Scientist: The target is the bacterial CRISPR-associated protein Cmr5: MKKRIENYIEKAIKLIEEDLSNKKIESLSSAFNGYISSFGAALIQSDLKIAVALFENKKSSKKADSTYLMNLILRLIDENAEEDMLLKYIINSDENEKALKNKIKDAAIAVKLAIRTFDLKDE

The starting nanobody, numbered sequentially, is: QVQLQESGGGSVQAGGSLTLSCAASGYIDGFKIMGWFRQAPGKENEGVAAIITSDGNTTYADSVKGRFTISRDNAKDTVYLRMNSLKPEDTAIYYCASFVYSYRTGDLDDYWGQGTQVTVSS

Predicted starting complex, target first:
């Protein structure tokens, strides 16, 4: 397993535990498996910005939607990010787009694996 | 400031087709993605399709790929969602959204329409 992915899994588990403890989210939705897999597929078929835009929106509840997953990815790739949206971070970034896309792909894999270690709620 | 107005919603039998339109007004010099999001009863908002208005690159949710087509008419500042082979599961309020990155300020802002109802009966 790629070392970056291993590091992201460990960090993702800690972040999710903190988010549950701090009530940033009340539970992990059973839909999250589908959302993160669909995001990974969108990254393969699409430009990075448009893939993220499809999964990130402010109208949804943070507790039960794909926007939380995008926030989690942002925190994995840059714990010091000032942006509150992954899309804004990508647009503002000076990093090579292919390199940034690869980090985000690795973070998405890590999130997919990390959520398996938690109980998921049907809703 | 950008304002978005959806149209084209309504009721249709399963297997039917509808086309949604989203007209944008107002101008911001910047990078723009437009897309469609939907919220079914008792479900969270989900992305359906999106397009980069400058180059026409698109993406689709897996659940609609092959059935829905997003397109643009830049002369009218309008984006369309052609929905074919509609299923009862496509029943939702459909929202147009625009994500605009301002070259002047470096800010990313999102704009949303009021929503249009699509109902697909079996």
């Amino acid at each position: 397993m790629k070392k970056r992915i291993e590091n992201y899994i460990e960090k993702a588990i800690k972040l999710i535990e903190e988010d549950l403890s701090n009530k940033k989210i009340e539970s992990l939705s059973s839909a999250f498996n589908g959302y993160i897999s669909s995001f990974g597929a969108a990254l393969i078929q699409s430009d990075l910005k448009i893939a993220v835009a499809l999964f990130e929106n402010k109208k949804s509840s943070k507790k039960a939607d794909s926007t939380y997953l995008m926030n989690l990815i942002l925190r994995l790739i840059d714990e010091n990010a000032e942006e509150d949206m992954l899309l804004k971070y990508i647009i503002n970034s000076d990093e090579n787009e292919k390199a940034l896309k690869n980090k985000i792909k690795d973070a998405a894999i890590a999130v997919k694996l990390a959520i398996r270690t938690f109980d998921l709620k049907d809703e | 400031q950008v304002q978005l107005q959806e149209s084209g919603g309504g009721s249709v039998q399963a297997g039917g087709s509808l086309t949604l339109s989203c007209a944008a007004s107002g101008y911001i010099d910047g990078f723009k993605i437009m897309g469609w999001f939907r919220q079914a009863p008792g479900k969270e908002n989900e992305g359906v399709a999106a397009i980069i208005t400058s180059d026409g690159n698109t993406t689709y949710a897996d659940s609609v790929k092959g059935r829905f087509t997003i397109s643009r008419d830049n002369a009218k500042d309008t984006v369309y969602l052609r929905m074919n082979s509609l299923k009862p599961e496509d029943t939702a309020i459909y929202y147009c959204a625009s994500f605009v990155y301002s070259y002047r300020t470096g800010d990313l802002d999102d704009y949303w329409g009021q929503g249009t109802q699509v109902t697909v009966s079996s």

Colleague: The structures and binding effects, however believable, are predicted rather than measured.

Scientist: What does Ile33Thr do in the binder's CDR1?

Colleague: The starting design has no reliable pose, so Ile33 has no known partners. The candidate is a poorer predicted binder. Its pose is also uncertain, leaving the drop unexplained.

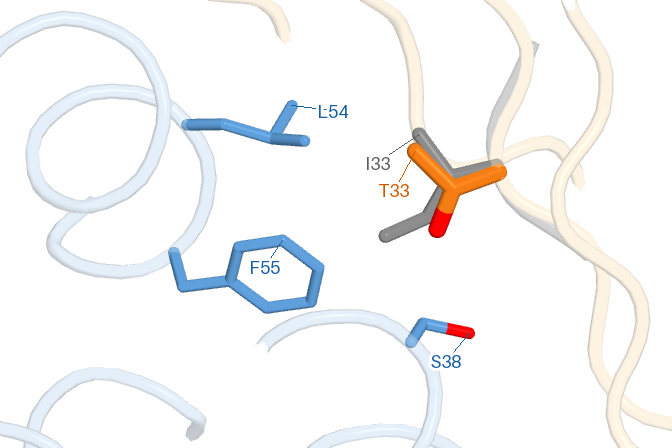
Ile33Thr near target Ser38, Leu54 and Phe55, with the old binder overlaid on the new pose, the old side chain gray, the new orange and target residues blue. These views use one predicted model apiece and draw its polar contacts as dashes; only those that persist from model to model count as bonds in the text.

Scientist: And a negative charge there, Ile33Asp?

Colleague: Replacing the same unplaced isoleucine gives a poorer predicted binder, again without trustworthy contacts.

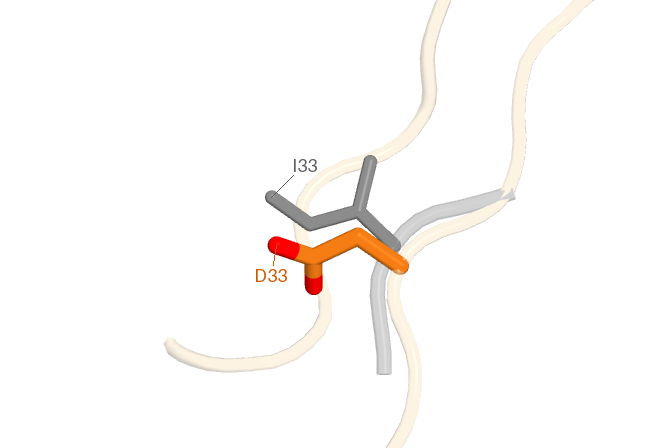
Ile33Asp in overlay, with no target residue close enough to draw.

Scientist: Suppose Ile33Asp comes with Phe99Arg and Gly106His in CDR3?

Colleague: None of the original residues has a defined contact. Together the replacements make a poorer predicted binder. The pose stays unresolved, and their effects can't be separated.

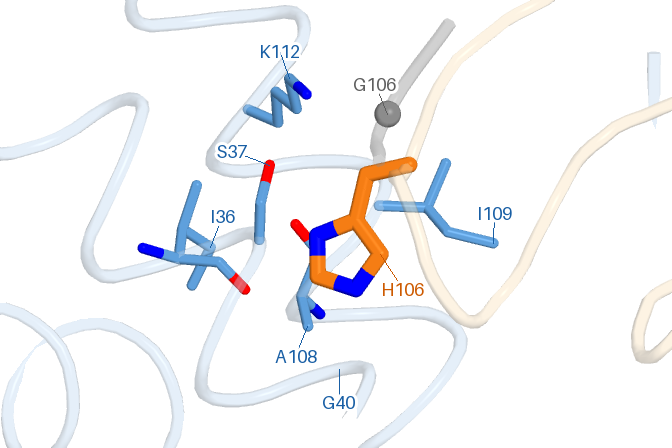
Gly106His in overlay, near target Ile36, Ser37, Ile109 and Lys112.

Scientist: What about Thr59Arg in CDR2?

Colleague: Thr59's partners are unknown, and the arginine candidate is a poorer predicted binder. No dependable pose shows why.

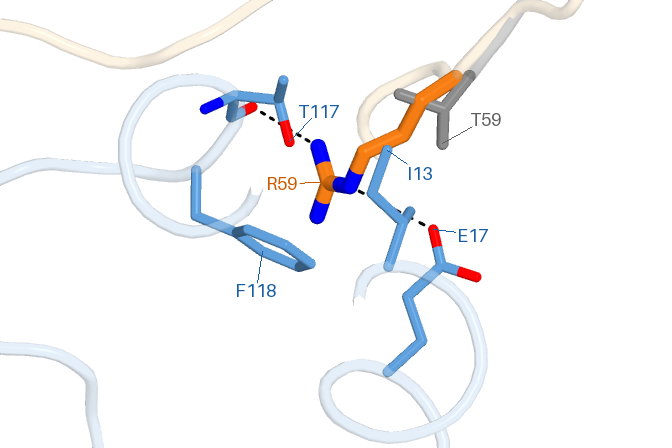
Thr59Arg in overlay, near target Ile13, Glu17, Thr117 and Phe118.

Scientist: And trimming its neighbor, Thr58Ala?

Colleague: Thr58 can't be placed against the target either. Predicted binding is about unchanged and the pose remains unsettled, so threonine stays.

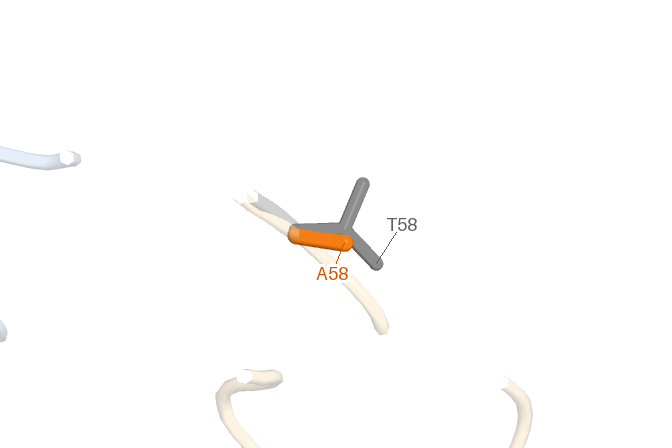
Thr58Ala in overlay, with no target residue within drawing range.

Scientist: How do the hydrophobic replacements Thr58Leu, Thr59Ile and Gly106Val fare together?

Colleague: The old residues have no established contacts. This is a poorer predicted binder, too uncertainly positioned to interpret. The starting design remains the parent.

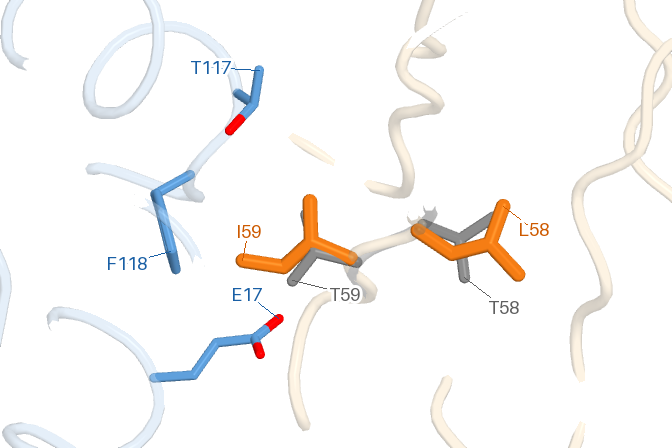
Thr58Leu and Thr59Ile in overlay, near target Glu17, Thr117 and Phe118.

Scientist: What happens with Ile52Arg in CDR2?

Colleague: Ile52 has no assignable partner. The candidate is a better predicted binder and becomes the parent. A credible pose appears, with Arg52 lying against target Asp47 and Ile50 and forming a salt bridge to Asp47. Arginine probably suits this spot because its hydrocarbon stem can cover the isoleucine while its positive tip pairs with the aspartate.

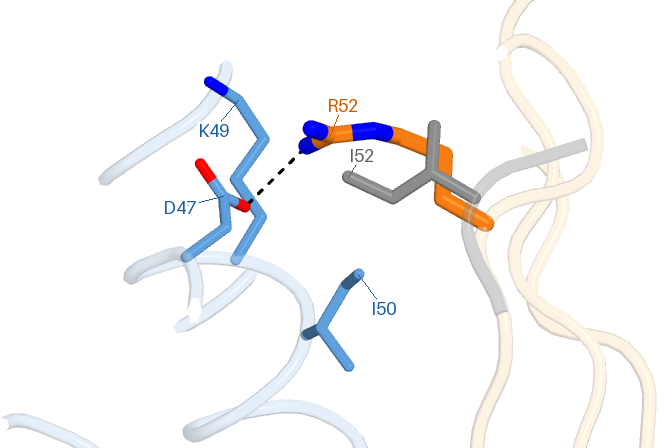
Ile52Arg with target Asp47, Lys49 and Ile50.

Scientist: On that parent, what does Thr58Asp do?

Colleague: Thr58 only grazes target Ser46 and Ile50. The candidate is a comparable predicted binder and isn't kept. Aspartate brushes the same residues, apparently finding no partner for its charge.

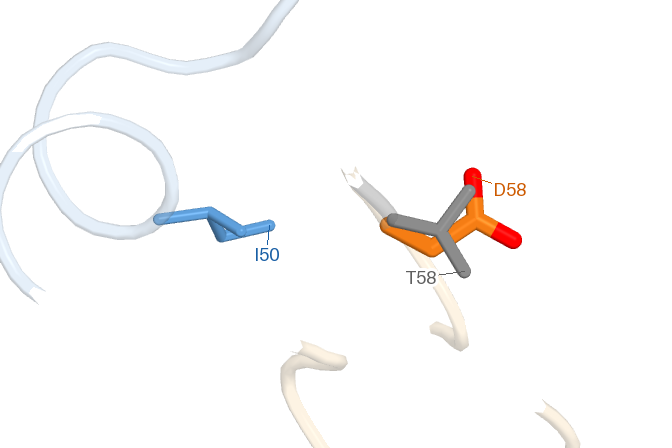
Thr58Asp with target Ile50.

Scientist: And Phe99Pro in CDR3?

Colleague: Phe99 has glancing contact with target Ala53, Glu56, Asn57 and Leu87. Predicted binding holds about level, so the parent stays. Proline rests on target Leu87, and binder Asp110 gains a hydrogen bond to the backbone of target Lys58, but framework Phe37 loses its packing on target Leu54. The gains and loss may cancel.

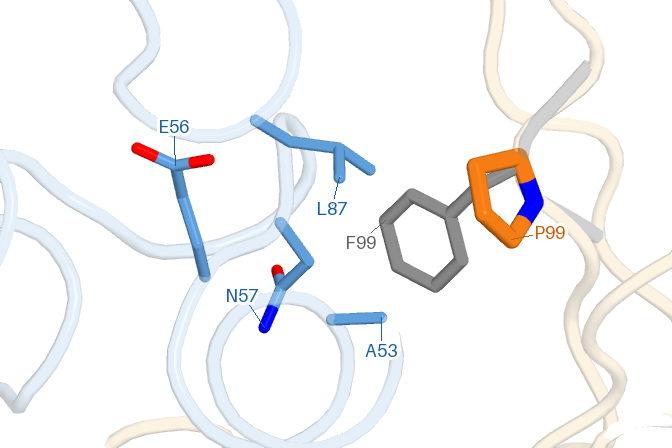
Phe99Pro with target Ala53, Glu56, Asn57 and Leu87.

Scientist: What about Gly106Ser in the same loop?

Colleague: Gly106 just reaches target Lys88. Serine gives a similar predicted binder and isn't carried forward. Its contact is equally faint, suggesting the added hydroxyl has little to do.

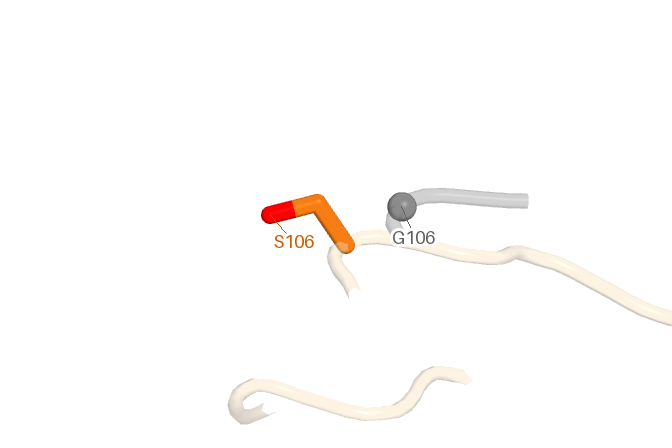
Gly106Ser, with no target residue near enough to show.

Scientist: How about Arg52Ile and Thr53Val in CDR2, with Asp110Glu in CDR3?

Colleague: Arg52 has its salt bridge to target Asp47 and packing on Ile50, Thr53 has no persistent contact, and Asp110 skims target Lys58. The combination is a better predicted binder, and all three replacements enter the parent.

Ile52 keeps target Ile50 but loses the salt bridge, and Val53 has no steady partner. Glu110 fits against target Asn57 and Lys58 and hydrogen-bonds to the Lys58 backbone. Elsewhere, binder Thr59 trades packing on target Leu54 for Ser46, and binder Ile33 loses its packing on target Ala53. Glutamate's longer reach is a plausible source of the gain, but no candidate isolates it.

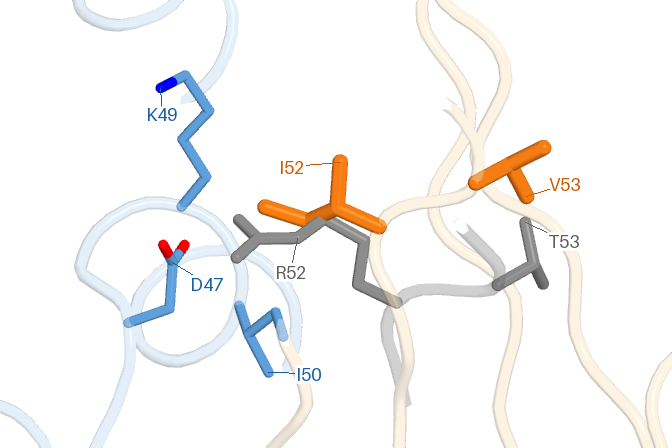
Arg52Ile and Thr53Val with target Asp47, Lys49 and Ile50.

Scientist: What does Thr59Gln do?

Colleague: Thr59 sits against target Ser46 and Ile50 and hydrogen-bonds to the backbone of target Asp47. With glutamine, the design is a poorer predicted binder, so threonine stays. The packing survives but that bond goes, although the binder's own Asn57 gains one to target Asp47. A compact side chain may fit best here, which would agree with the earlier arginine result.

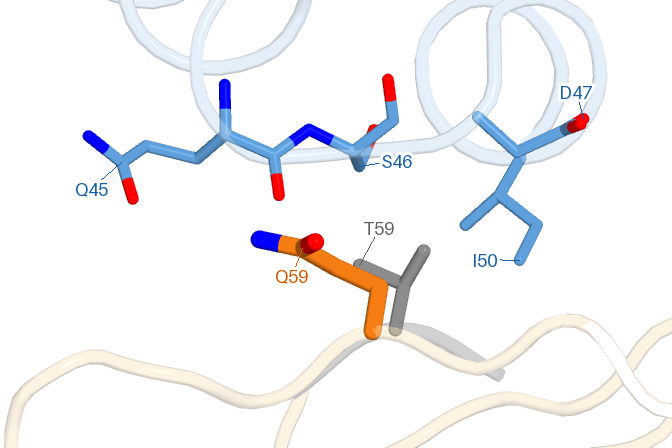
Thr59Gln with target Gln45, Ser46, Asp47 and Ile50.

Scientist: And Phe31Pro in CDR1?

Colleague: Phe31 leans on target Lys49 and Ile91. The candidate is a far poorer predicted binder and is dropped. It no longer has a reliable pose. Proline restricts the backbone and removes its amide hydrogen, so it may distort the loop; the missing ring need not be the cause.

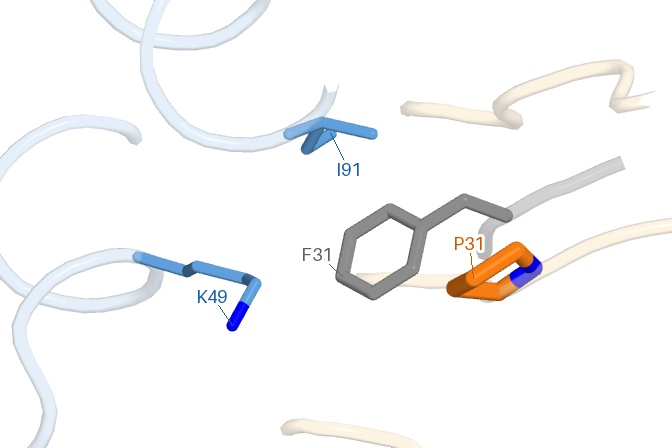
Phe31Pro with target Lys49 and Ile91.

Scientist: What does Ile52Arg do with Val53 and Glu110 present?

Colleague: Ile52 packs only against target Ile50. Arginine yields a better predicted binder, the new parent. The salt bridge to target Asp47 returns, as does binder Ile33's packing on target Ala53. Framework Glu44 now meets target Asp65, bringing like charges close, while binder Thr59 and Leu108 lose packing on target Ser46 and Met85, respectively. Arginine beats isoleucine in both backgrounds, so the salt bridge likely helps, and the earlier triple replacement seems to gain despite losing it.

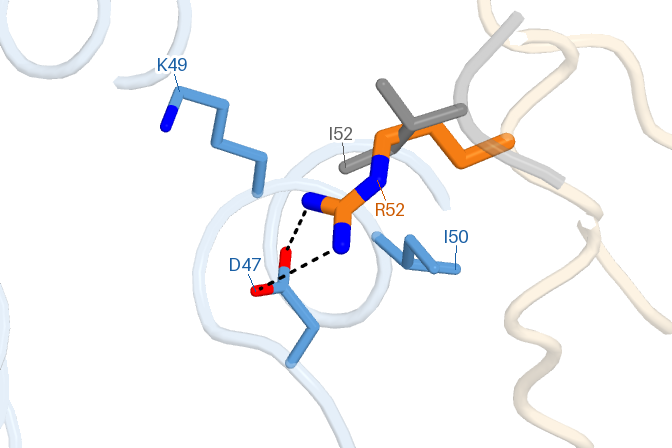
Ile52Arg beside target Asp47, Lys49 and Ile50.

Scientist: How does Thr58Ile fare?

Colleague: Thr58 still only brushes target Ser46 and Ile50. A poorer predicted binder results, and the parent stands. Isoleucine makes the same light contacts, so they don't explain the decline.

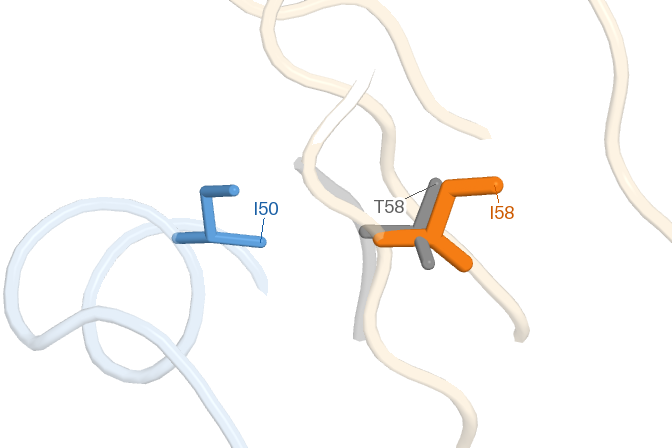
Thr58Ile with target Ile50.

Scientist: What about Phe31Gln, Arg52Val and Leu108Met together?

Colleague: Phe31 rests on target Lys49 and Ile91, Arg52 on target Asp47 and Ile50, and CDR3's Leu108 on target Leu87 and Lys88. This candidate is a far poorer predicted binder and isn't kept. Its pose is uncertain. Valine can't form the salt bridge, which may contribute, but with all three loops altered no single replacement takes the blame.

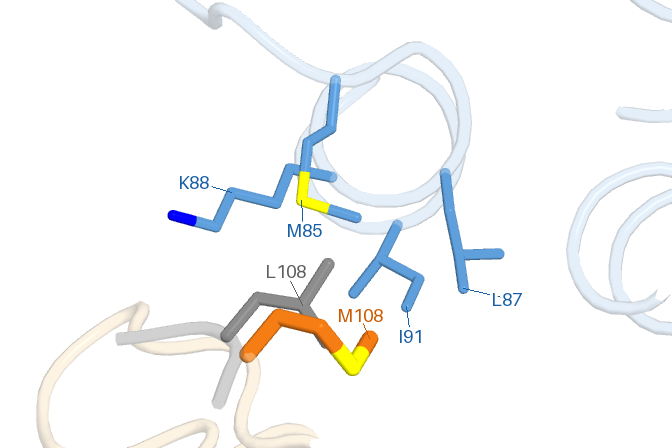
Leu108Met with target Met85, Leu87, Lys88 and Ile91.

Scientist: And Phe31Glu alone?

Colleague: Phe31 again starts against target Lys49 and Ile91. The glutamate candidate is a better predicted binder and becomes the parent. Glu31 itself has no lasting target contact, but CDR3's contacts shift: Phe99 settles on target Ala53, Tyr101 lies against target Lys49, and Tyr103 hydrogen-bonds to that lysine. Hydrogen bonds from binder Tyr101 to target Asn92, and from the binder's Gly106 backbone to target Lys88, are lost.

Removing the ring may let the tyrosines reach the lysine, with a negative charge nearby perhaps helping. Proline and glutamine lack that charge, though glutamine appears only alongside other replacements.

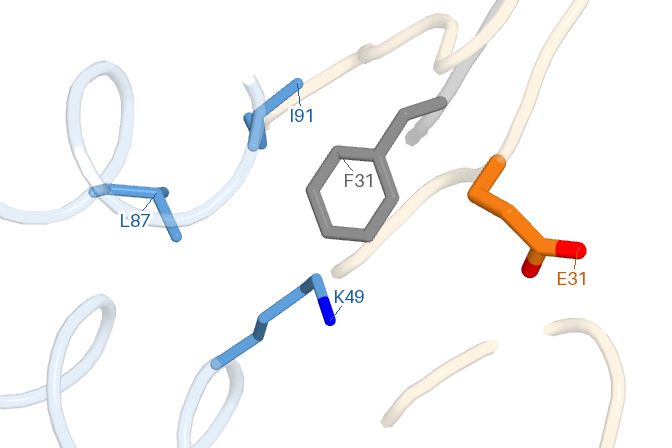
Phe31Glu with target Lys49, Leu87 and Ile91.

Scientist: Which design comes out best overall?

Colleague: That one, a far better predicted binder than the start, with a confidently modelled interface. It carries Phe31Glu, Ile52Arg, Thr53Val and Asp110Glu: QVQLQESGGGSVQAGGSLTLSCAASGYIDGEKIMGWFRQAPGKENEGVAAIRVSDGNTTYADSVKGRFTISRDNAKDTVYLRMNSLKPEDTAIYYCASFVYSYRTGDLDEYWGQGTQVTVSS

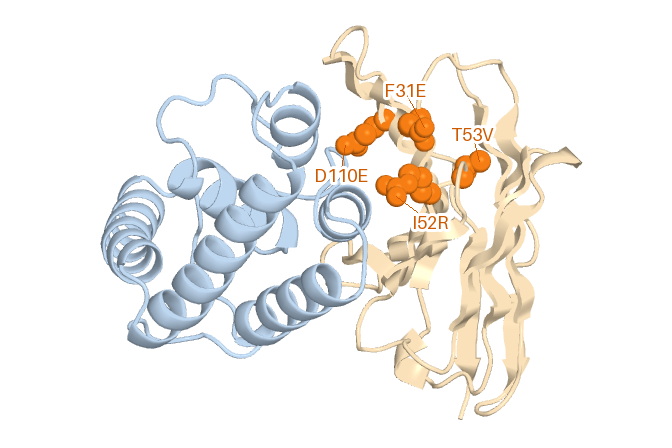
The final complex, with the target pale blue, the binder pale orange and side chains that differ from the start as orange spheres.

Scientist: So what does this target want from a binder?

Colleague: The predictions most clearly favor arginine at binder position 52, pairing with target Asp47 while covering Ile50. They favor glutamate over phenylalanine at 31, apparently indirectly, and a compact threonine at 59. Glutamate at 110 reaches the backbone of target Lys58, though its benefit can't be separated from that of binder Val53.

Hydrophobic and aromatic side chains cover the target's helices in the model. Binder Ile33 meets target Lys49, Ile50 and Ala53; binder Phe99 meets target Ala53, Asn57 and Leu87; binder Tyr101 and Tyr103 meet target Lys49 and Ile91; and binder Leu108 meets target Leu87, Lys88 and Ile91.

The framework also takes part, though no replacement tests it. Its Phe37 rests on target Leu54, and its Tyr95 and Trp112 on target Lys59, while its Asn45, Asp62 and Lys65 hydrogen-bond to target Asn57, Ser38 and Gln45, respectively.

The predictions disfavor proline at binder position 31, isoleucine at 58 and glutamine at 59. Less certainly, since the poses are unreliable, they also argue against arginine at 59 and threonine or aspartate at 33.